# Designing a Minibinder for Flagellar FliJ

The target is the flagellar FliJ protein of Duganella sacchari.

Target sequence: MSGADLRGFRYALAPLLERQRWQLEAQQRQLAVQQQAIARDAAHQRALEQRYRAFGEASGRELTAGFDLARHQRHLAYLAQLRGEILGVAAELEFKREQEREQRVLCQQLQCKLDLLEQHREQAAADYGQQQASRIASEMDREWMARRVWHAQTEPQA

Starting binder sequence: MSESEEEQYRSAIRILYEMARDSDDDDDIEESYEALLEQVRSDGSSSSEIEKALADFERWWRRA

This is the structural model for those sequences.
């Protein structure tokens, strides 16, 4: 369908388009870094939760086999410490997920602006191509007619 | 000037307003404005309304 000659086409808003591409790429890299940090923290949270459950189960089996008040108190203190760590990591993770949501919105906004500029550029290029085709056709018609007039004036009568 | 060409220029001006409102990068805005103004003037069939709209944008932009 398209075979338009776009030589000479210059998009007036090209500086804005390039800036928008750069900004989107930079924001996408920043989002990826945040997502990696979230993944690491989520894995750490899961490891802490597993330690809590495993220690609690092991501690419960020891108490069934033989009760020692001092040991039980130490086990409860450690479980309380682990629980505190888990709650702290969960709070930090929620804060990072909120930051990620905000970064996603910014990426969406930048993408929408880029899509707008790219669509506008495509239309401008199409309009330019049609103008060039019309101009070329008109020039060819004038050249063709001039050639016919010249030949008619200069052909010998035989 | 074709209706498509006029719509293209009006769309470009709208985009300039949106980008200038959100952007700290005055160099890209100015370069694009100057390029757009040059295209409108060189087109030869542009309406005075498009040139006036660009002038309105520049006055607004430089006051901000």
């Amino acid at each position: 369908m398209s075979g338009a000659d776009l030589r000479g086409f210059r998009y007036a808003l090209a500086p804005l388009l390039e800036r928008q591409r750069w900004q989107l790429e930079a924001q996408q890299r920043q989002l990826a870094v945040q997502q990696q940090a979230i993944a690491r923290d989520a894995a750490h949270q899961r490891a802490l939760e597993q330690r809590y459950r495993a220690f609690g189960e092991a501690s419960g089996r020891e108490l069934t086999a033989g009760f020692d008040l001092a040991r039980h108190q130490r086990h409860l203190a450690y479980l309380a410490q682990l629980r505190g760590e888990i709650l702290g990591v969960a709070a930090e993770l929620e804060f990072k997920r909120e930051q990620e949501r905000e970064q996603r919105v910014l990426c969406q906004q930048l993408q929408c602006k880029l899509d707008l500029l790219e669509q506008h550029r495509e239309q401008a290029a199409a309009d330019y191509g049609q103008q060039q085709a019309s101009r070329i056709a008109s020039e060819m018609d004038r050249e063709w007619m001039a050639r016919r007039v010249w030949h008619a004036q200069t052909e010998p009568q035989a | 000037m074709s209706e498509s060409e006029e719509e293209q220029y009006r769309s470009a001006i709208r985009i300039l307003y949106e980008m200038a409102r959100d952007s700290d990068d005055d160099d890209d805005i100015e370069e694009s404005y100057e390029a757009l103004l040059e295209q409108v003037r060189s087109d030869g069939s542009s309406s005075s309304e498009i040139e006036k709209a660009l002038a309105d944008f520049e006055r607004w932009w430089r006051r901000a």

All structures here are computer models, and every effect on binding is predicted from them rather than measured.

## 1. Asp22Gly

With Asp22Gly, the design is predicted to bind less well than the incumbent, here the starting sequence. Asp22, on the binder's first helix, forms a salt bridge with target Lys113. The variant cannot be placed reliably on the target, perhaps because glycine both removes the charge and loosens the helix.

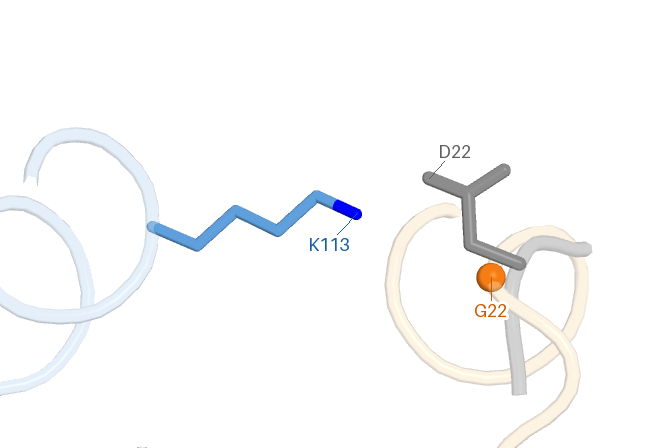
Asp22Gly near target Lys113, overlaid on the earlier pose, with the old side chain gray, the new residue orange and target residues blue. Each close-up shows one of several predicted models, with close polar atoms joined by dashes; the text follows the consensus of the predictions, so the two can differ.

## 2. Ser4Tyr

Given Ser4Tyr, the design is expected to fall short of the incumbent in binding. Ser4, early in the first helix, hydrogen-bonds to target Asp127. Tyrosine keeps a hydroxyl, but its ring may be too bulky here, and no dependable binding geometry emerges.

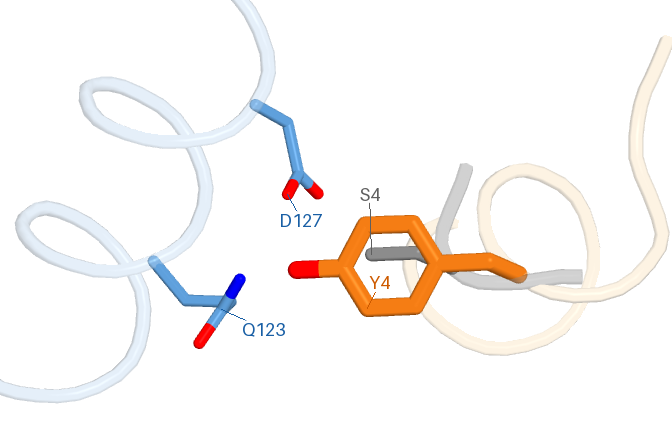
Ser4Tyr overlaid on the earlier pose, with target Gln123 and Asp127.

## 3. Gln39Tyr

If Gln39Tyr is introduced, the predicted result is a large loss in binding. Gln39, on the binder's second helix, hydrogen-bonds to the backbone of target Arg10 and rests against target Ala12, both in a loop. The variant's placement is uncertain; a rigid ring may fit this loop less well than a flexible amide.

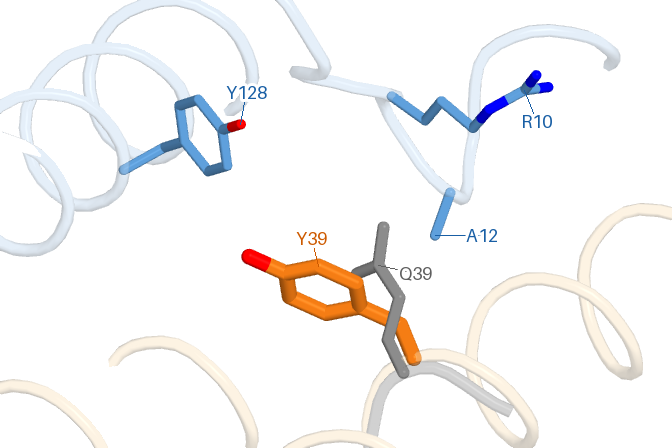
Gln39Tyr overlaid on the earlier pose, with target Arg10, Ala12 and Tyr128.

## 4. Gln39Ile

With Gln39Ile, the binder ranks far below the incumbent in predicted binding. Isoleucine's branched side chain cannot hydrogen-bond to target Arg10, and again the model finds no convincing arrangement. Together, the swaps at this position suggest a preference for a slender, polar side chain.

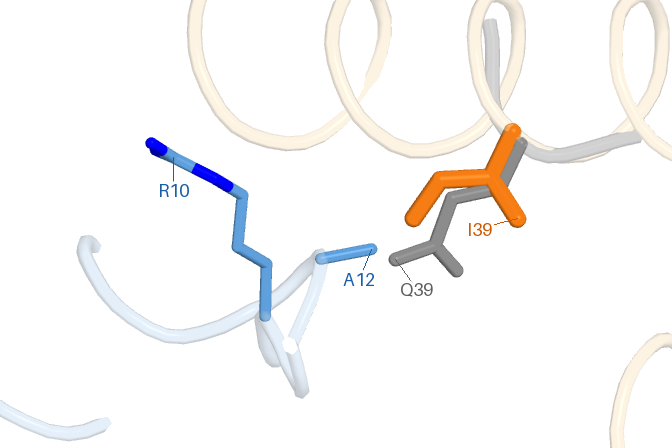
Gln39Ile overlaid on the earlier pose, with target Arg10 and Ala12.

## 5. Leu36Glu

Given Leu36Glu, binding is expected to be much weaker than the incumbent's. Leu36, on the second helix, makes a nonpolar contact with target Ala12. Glutamate leaves the binding mode unresolved, plausibly because burying a charge against a methyl group is costly.

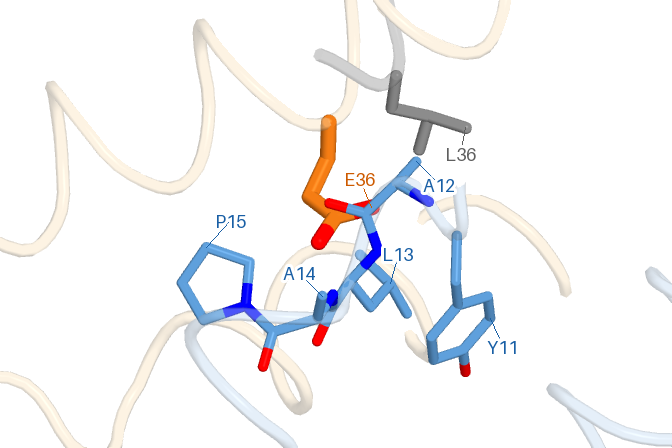
Leu36Glu overlaid on the earlier pose, with target Tyr11 through Pro15.

## 6. Ser32Thr

If Ser32Thr is introduced, predicted binding suffers. Ser32, on the second helix, sits against target Leu13 and Leu16, whereas threonine keeps only Leu16. The binder shifts, bringing its Gln8 against target Arg10 through Ala12 but separating its Leu16 from target Leu13, Glu31 from target Pro15, and Gln39 from target Arg10. The added methyl group probably crowds a close fit.

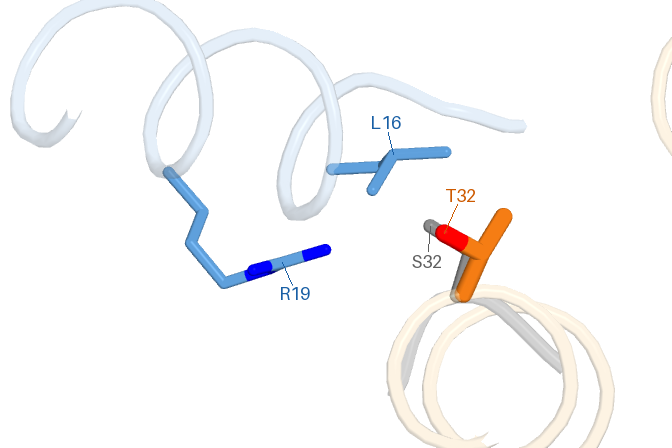
Ser32Thr with target Leu16 and Arg19, the old binder overlaid on the new pose.

## 7. Glu5Asp

With Glu5Asp, the design is predicted to bind more weakly than the incumbent. Glu5, on the first helix, both hydrogen-bonds to and lies against target Gln131. Aspartate keeps the bond but loses the packing, and binder Gln39 releases target Arg10. Side-chain length may matter more here than the acidic group.

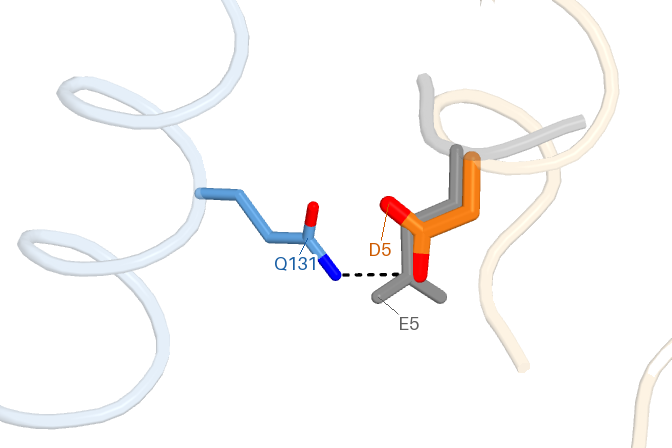
Glu5Asp with target Gln131, the old binder overlaid on the new pose.

## 8. Met19Phe

Given Met19Phe, the design is expected to surpass the incumbent in binding by a wide margin. Met19, on the first helix, nestles among target Leu16, Lys113 and Leu117. Phenylalanine keeps these neighbors and also reaches target Gln20, so its broad ring probably fills this largely nonpolar site more completely.

Elsewhere, binder Gln8 gains a hydrogen bond to target His120 and contact with Gln123, while binder Asp25 meets target Arg19. The bond from binder Gln39 to target Arg10 disappears, suggesting that it is dispensable. This design becomes the incumbent.

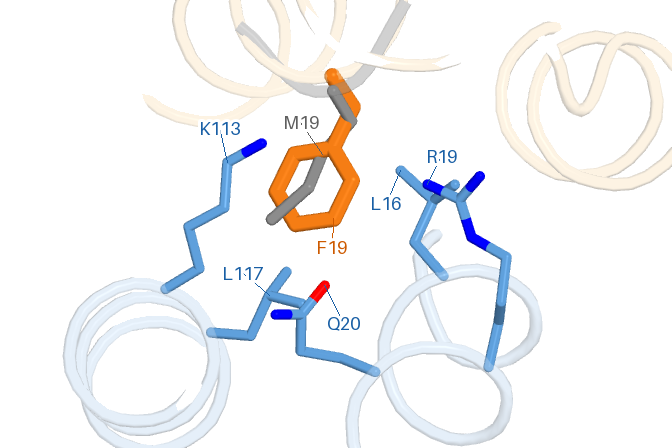
Met19Phe with target Leu16, Arg19, Gln20, Lys113 and Leu117.

## 9. Ala12Asn

If Ala12Asn is introduced, the forecast is a severe drop in binding. Binder Ala12, on the first helix, only grazes target Leu13 and His120. Asparagine presses against Leu13, and binder Ser11 and Phe19 gain contacts with target His120 and Leu116, respectively. However, hydrogen bonds from binder Ser4, Glu5 and the Gln8 backbone to target Asp127, Gln131 and His120 are lost. The larger residue may wedge the start of the helix away.

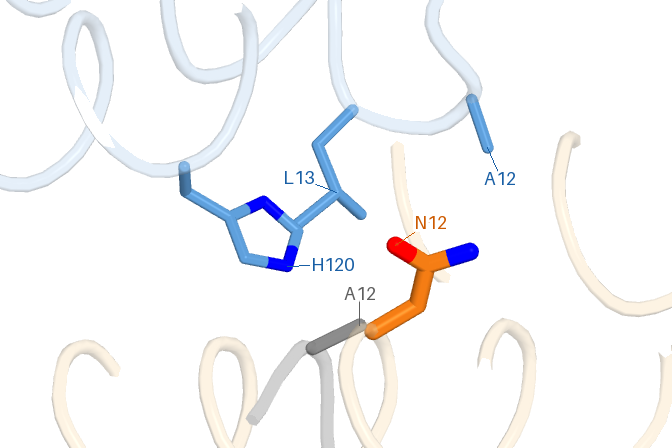
Ala12Asn with target Ala12, Leu13 and His120.

## 10. Ala35Pro

With Ala35Pro, the binder is predicted to rank below the incumbent. Ala35, on the second helix, touches target Ala12; proline meets target Pro15 instead. Binder Ser11, Ala12 and Gln39 gain contacts, but Ser4 and Gln8 lose their hydrogen bonds to target Asp127 and His120. Proline lacks a backbone amide hydrogen and may distort the helix enough to reseat the binder.

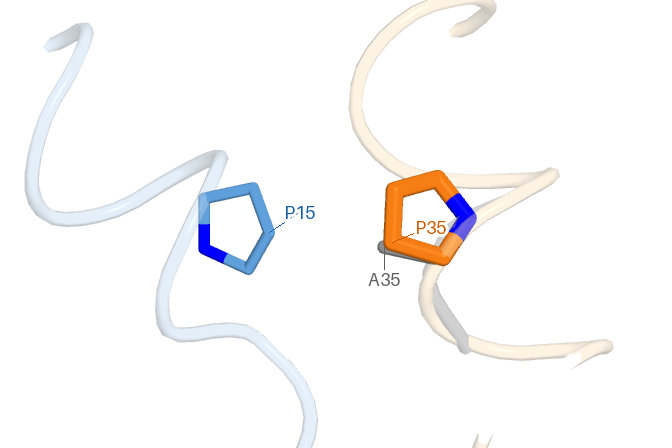
Ala35Pro with target Pro15, the old binder overlaid on the new pose.

## 11. Glu31Gln

Given Glu31Gln, the design is expected to roughly equal the incumbent in binding. Either residue at this second-helix position lies against target Pro15, so shape seems to count for more than charge. Binder Gln39 regains its bond to target Arg10 without evident benefit, and the swap is not kept.

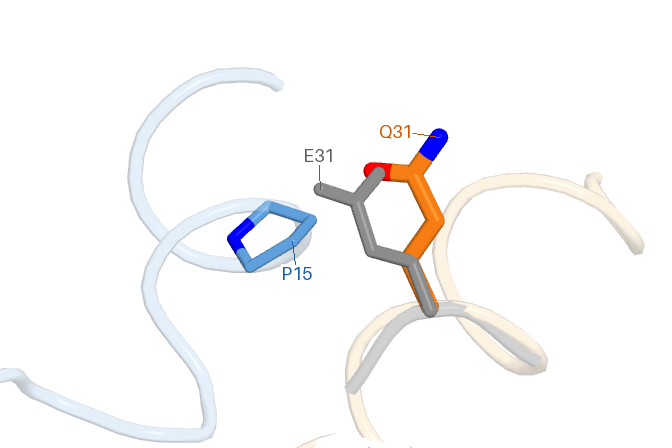
Glu31Gln with target Pro15.

## 12. Ser4Asn

If Ser4Asn is introduced, predicted binding hardly changes. Asparagine gives up serine's hydrogen bond and merely brushes target Asp127 and Gln130, while binder Gln39 again bonds to target Arg10. This tolerance suggests that tyrosine's earlier difficulty came from bulk more than from a lost bond. Ser4 stays.

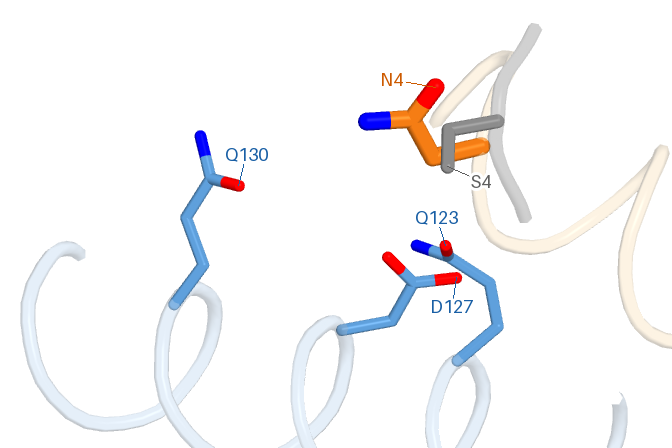
Ser4Asn with target Gln123, Asp127 and Gln130.

## 13. Glu5Met

With Glu5Met, the design is predicted to bind better than the incumbent. Methionine trades the hydrogen bond to target Gln131 for packing against target Asp127. Binder Ser4 gains a bond to target Gln123. Binder Gln8 exchanges its side-chain bond to target His120 for packing, leaves Gln123 and bonds to Asp127, while binder Asp25 leaves target Arg19.

A long, neutral side chain plausibly offers surface without repelling Asp127, which also fits the poorer prediction for short, charged aspartate. The design carrying Glu5Met/Met19Phe becomes the incumbent.

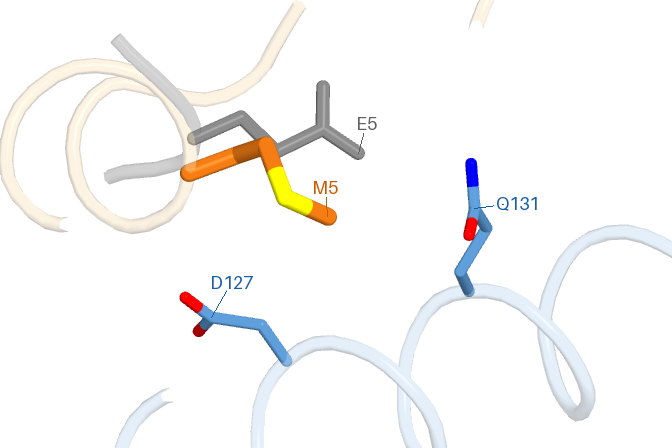
Glu5Met with target Asp127 and Gln131.

## 14. Ala12Gly

Given Ala12Gly, binding is expected to stay about level with the incumbent's. Glycine replaces alanine's faint contacts with a backbone hydrogen bond to target His120, while binder Glu18 loses touch with target Lys113. Set beside asparagine, this suggests that the position mainly needs to be small. The incumbent keeps alanine.

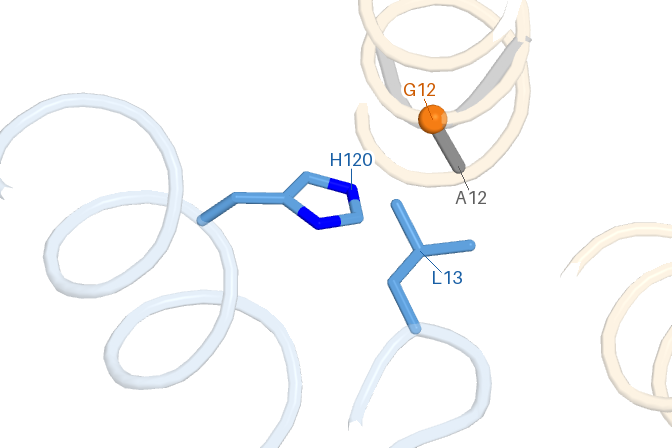
Ala12Gly with target Leu13 and His120.

## 15. Glu18Gln

If Glu18Gln is introduced, the prediction is essentially no change in binding. Glu18, on the first helix, leans on target Lys113, whereas glutamine only skims Lys113 and Leu116. The backbone of binder Ala12 gains a bond to target His120, and binder Gln8 loses its bond to target Asp127. The charge appears unnecessary, perhaps because binder Asp22 already pairs with the lysine. The swap is set aside.

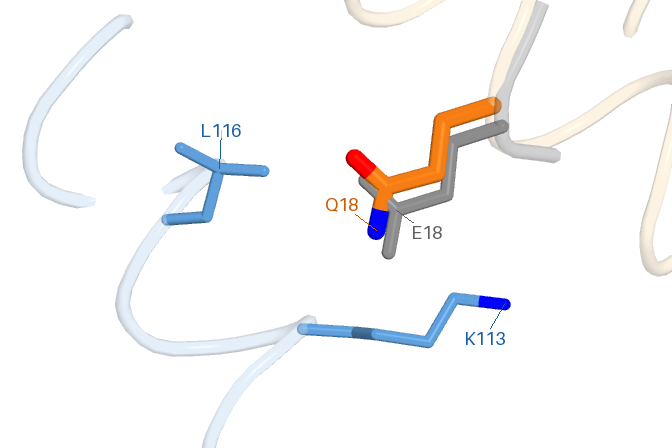
Glu18Gln with target Lys113 and Leu116.

## 16. Ser47Thr

With Ser47Thr, the binder ranks alongside the incumbent in predicted binding. Neither residue at this loop position makes lasting contact with the target, so the extra methyl presumably has nothing to crowd. The incumbent is unchanged.

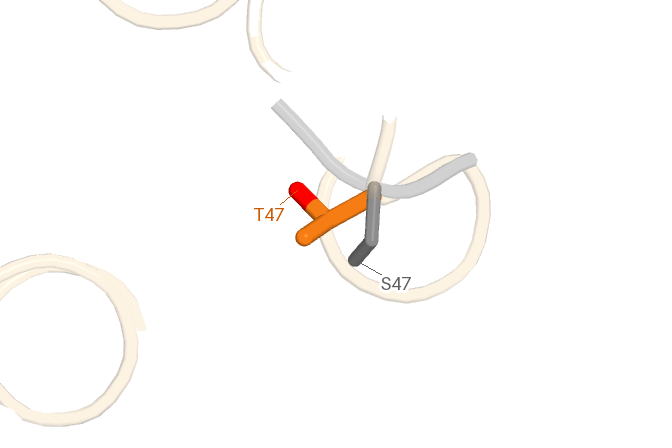
Ser47Thr, with no target residue near enough to draw.

## 17. Glu51Gln

Given Glu51Gln, the design is expected to bind about as well as the incumbent. Position 51, on the binder's third helix, has no persistent target partner before or after. Binder Gln8 and Glu18 lose contacts with target Asp127 and Lys113, respectively, which this swap does not directly explain. It is not adopted.

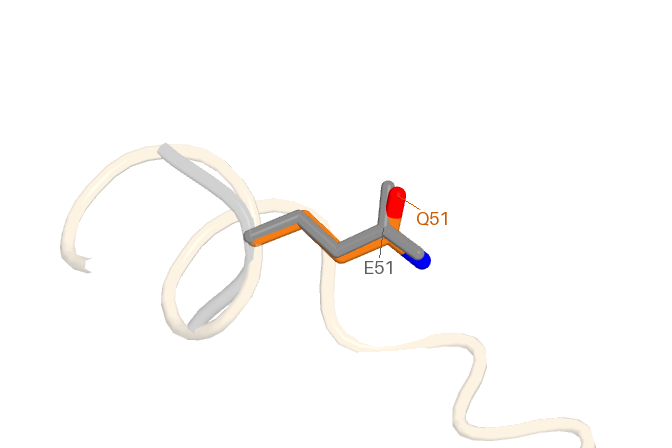
Glu51Gln, with no target residue near enough to draw.

## What the target wants from a binder

The best design carries Glu5Met/Met19Phe. Its interface is modelled with confidence, and it is predicted to bind far better than the starting design.

Final binder sequence: MSESMEEQYRSAIRILYEFARDSDDDDDIEESYEALLEQVRSDGSSSSEIEKALADFERWWRRA

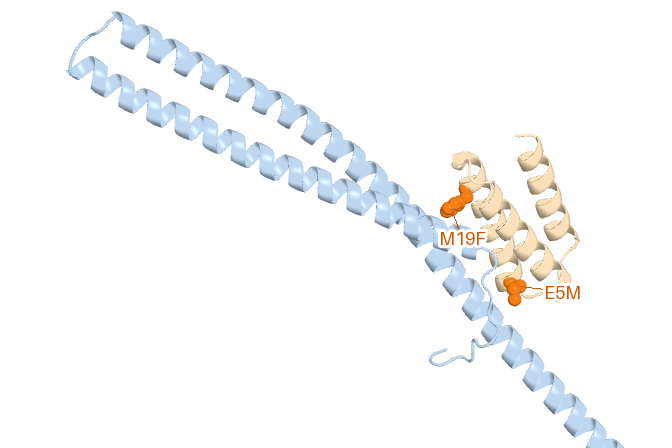
The final complex, with the target pale blue, the binder pale orange and the side chains changed from the start as orange spheres.

The predictions favor a nonpolar center on the binder's first helix, above all an aromatic residue at position 19 among target Leu16, Gln20, Lys113 and Leu117. Beside it, binder Ile15 covers target Leu13, Leu116, Leu117 and His120, and binder Leu16 meets target Leu13, although neither position was varied.

Toward the edges, they favor aspartate at binder position 22 opposite target Lys113, a long neutral residue at 5 against target Asp127, and a compact polar one at 4. Binder Gln8, also untested, links target His120, Ala124 and Asp127. Binder position 12 appears to need alanine or glycine.

On the second helix, the preferred residues are serine at 32 against the target's leucines, alanine at 35 and leucine at 36 against target Ala12, and glutamine at 39. Conservative swaps at binder positions 18, 31, 47 and 51 make little predicted difference. The changes to avoid are added bulk at 4, 12 or 32, aspartate at 5, glycine at 22, proline at 35, an acidic group at 36, and aromatic or branched replacements at 39.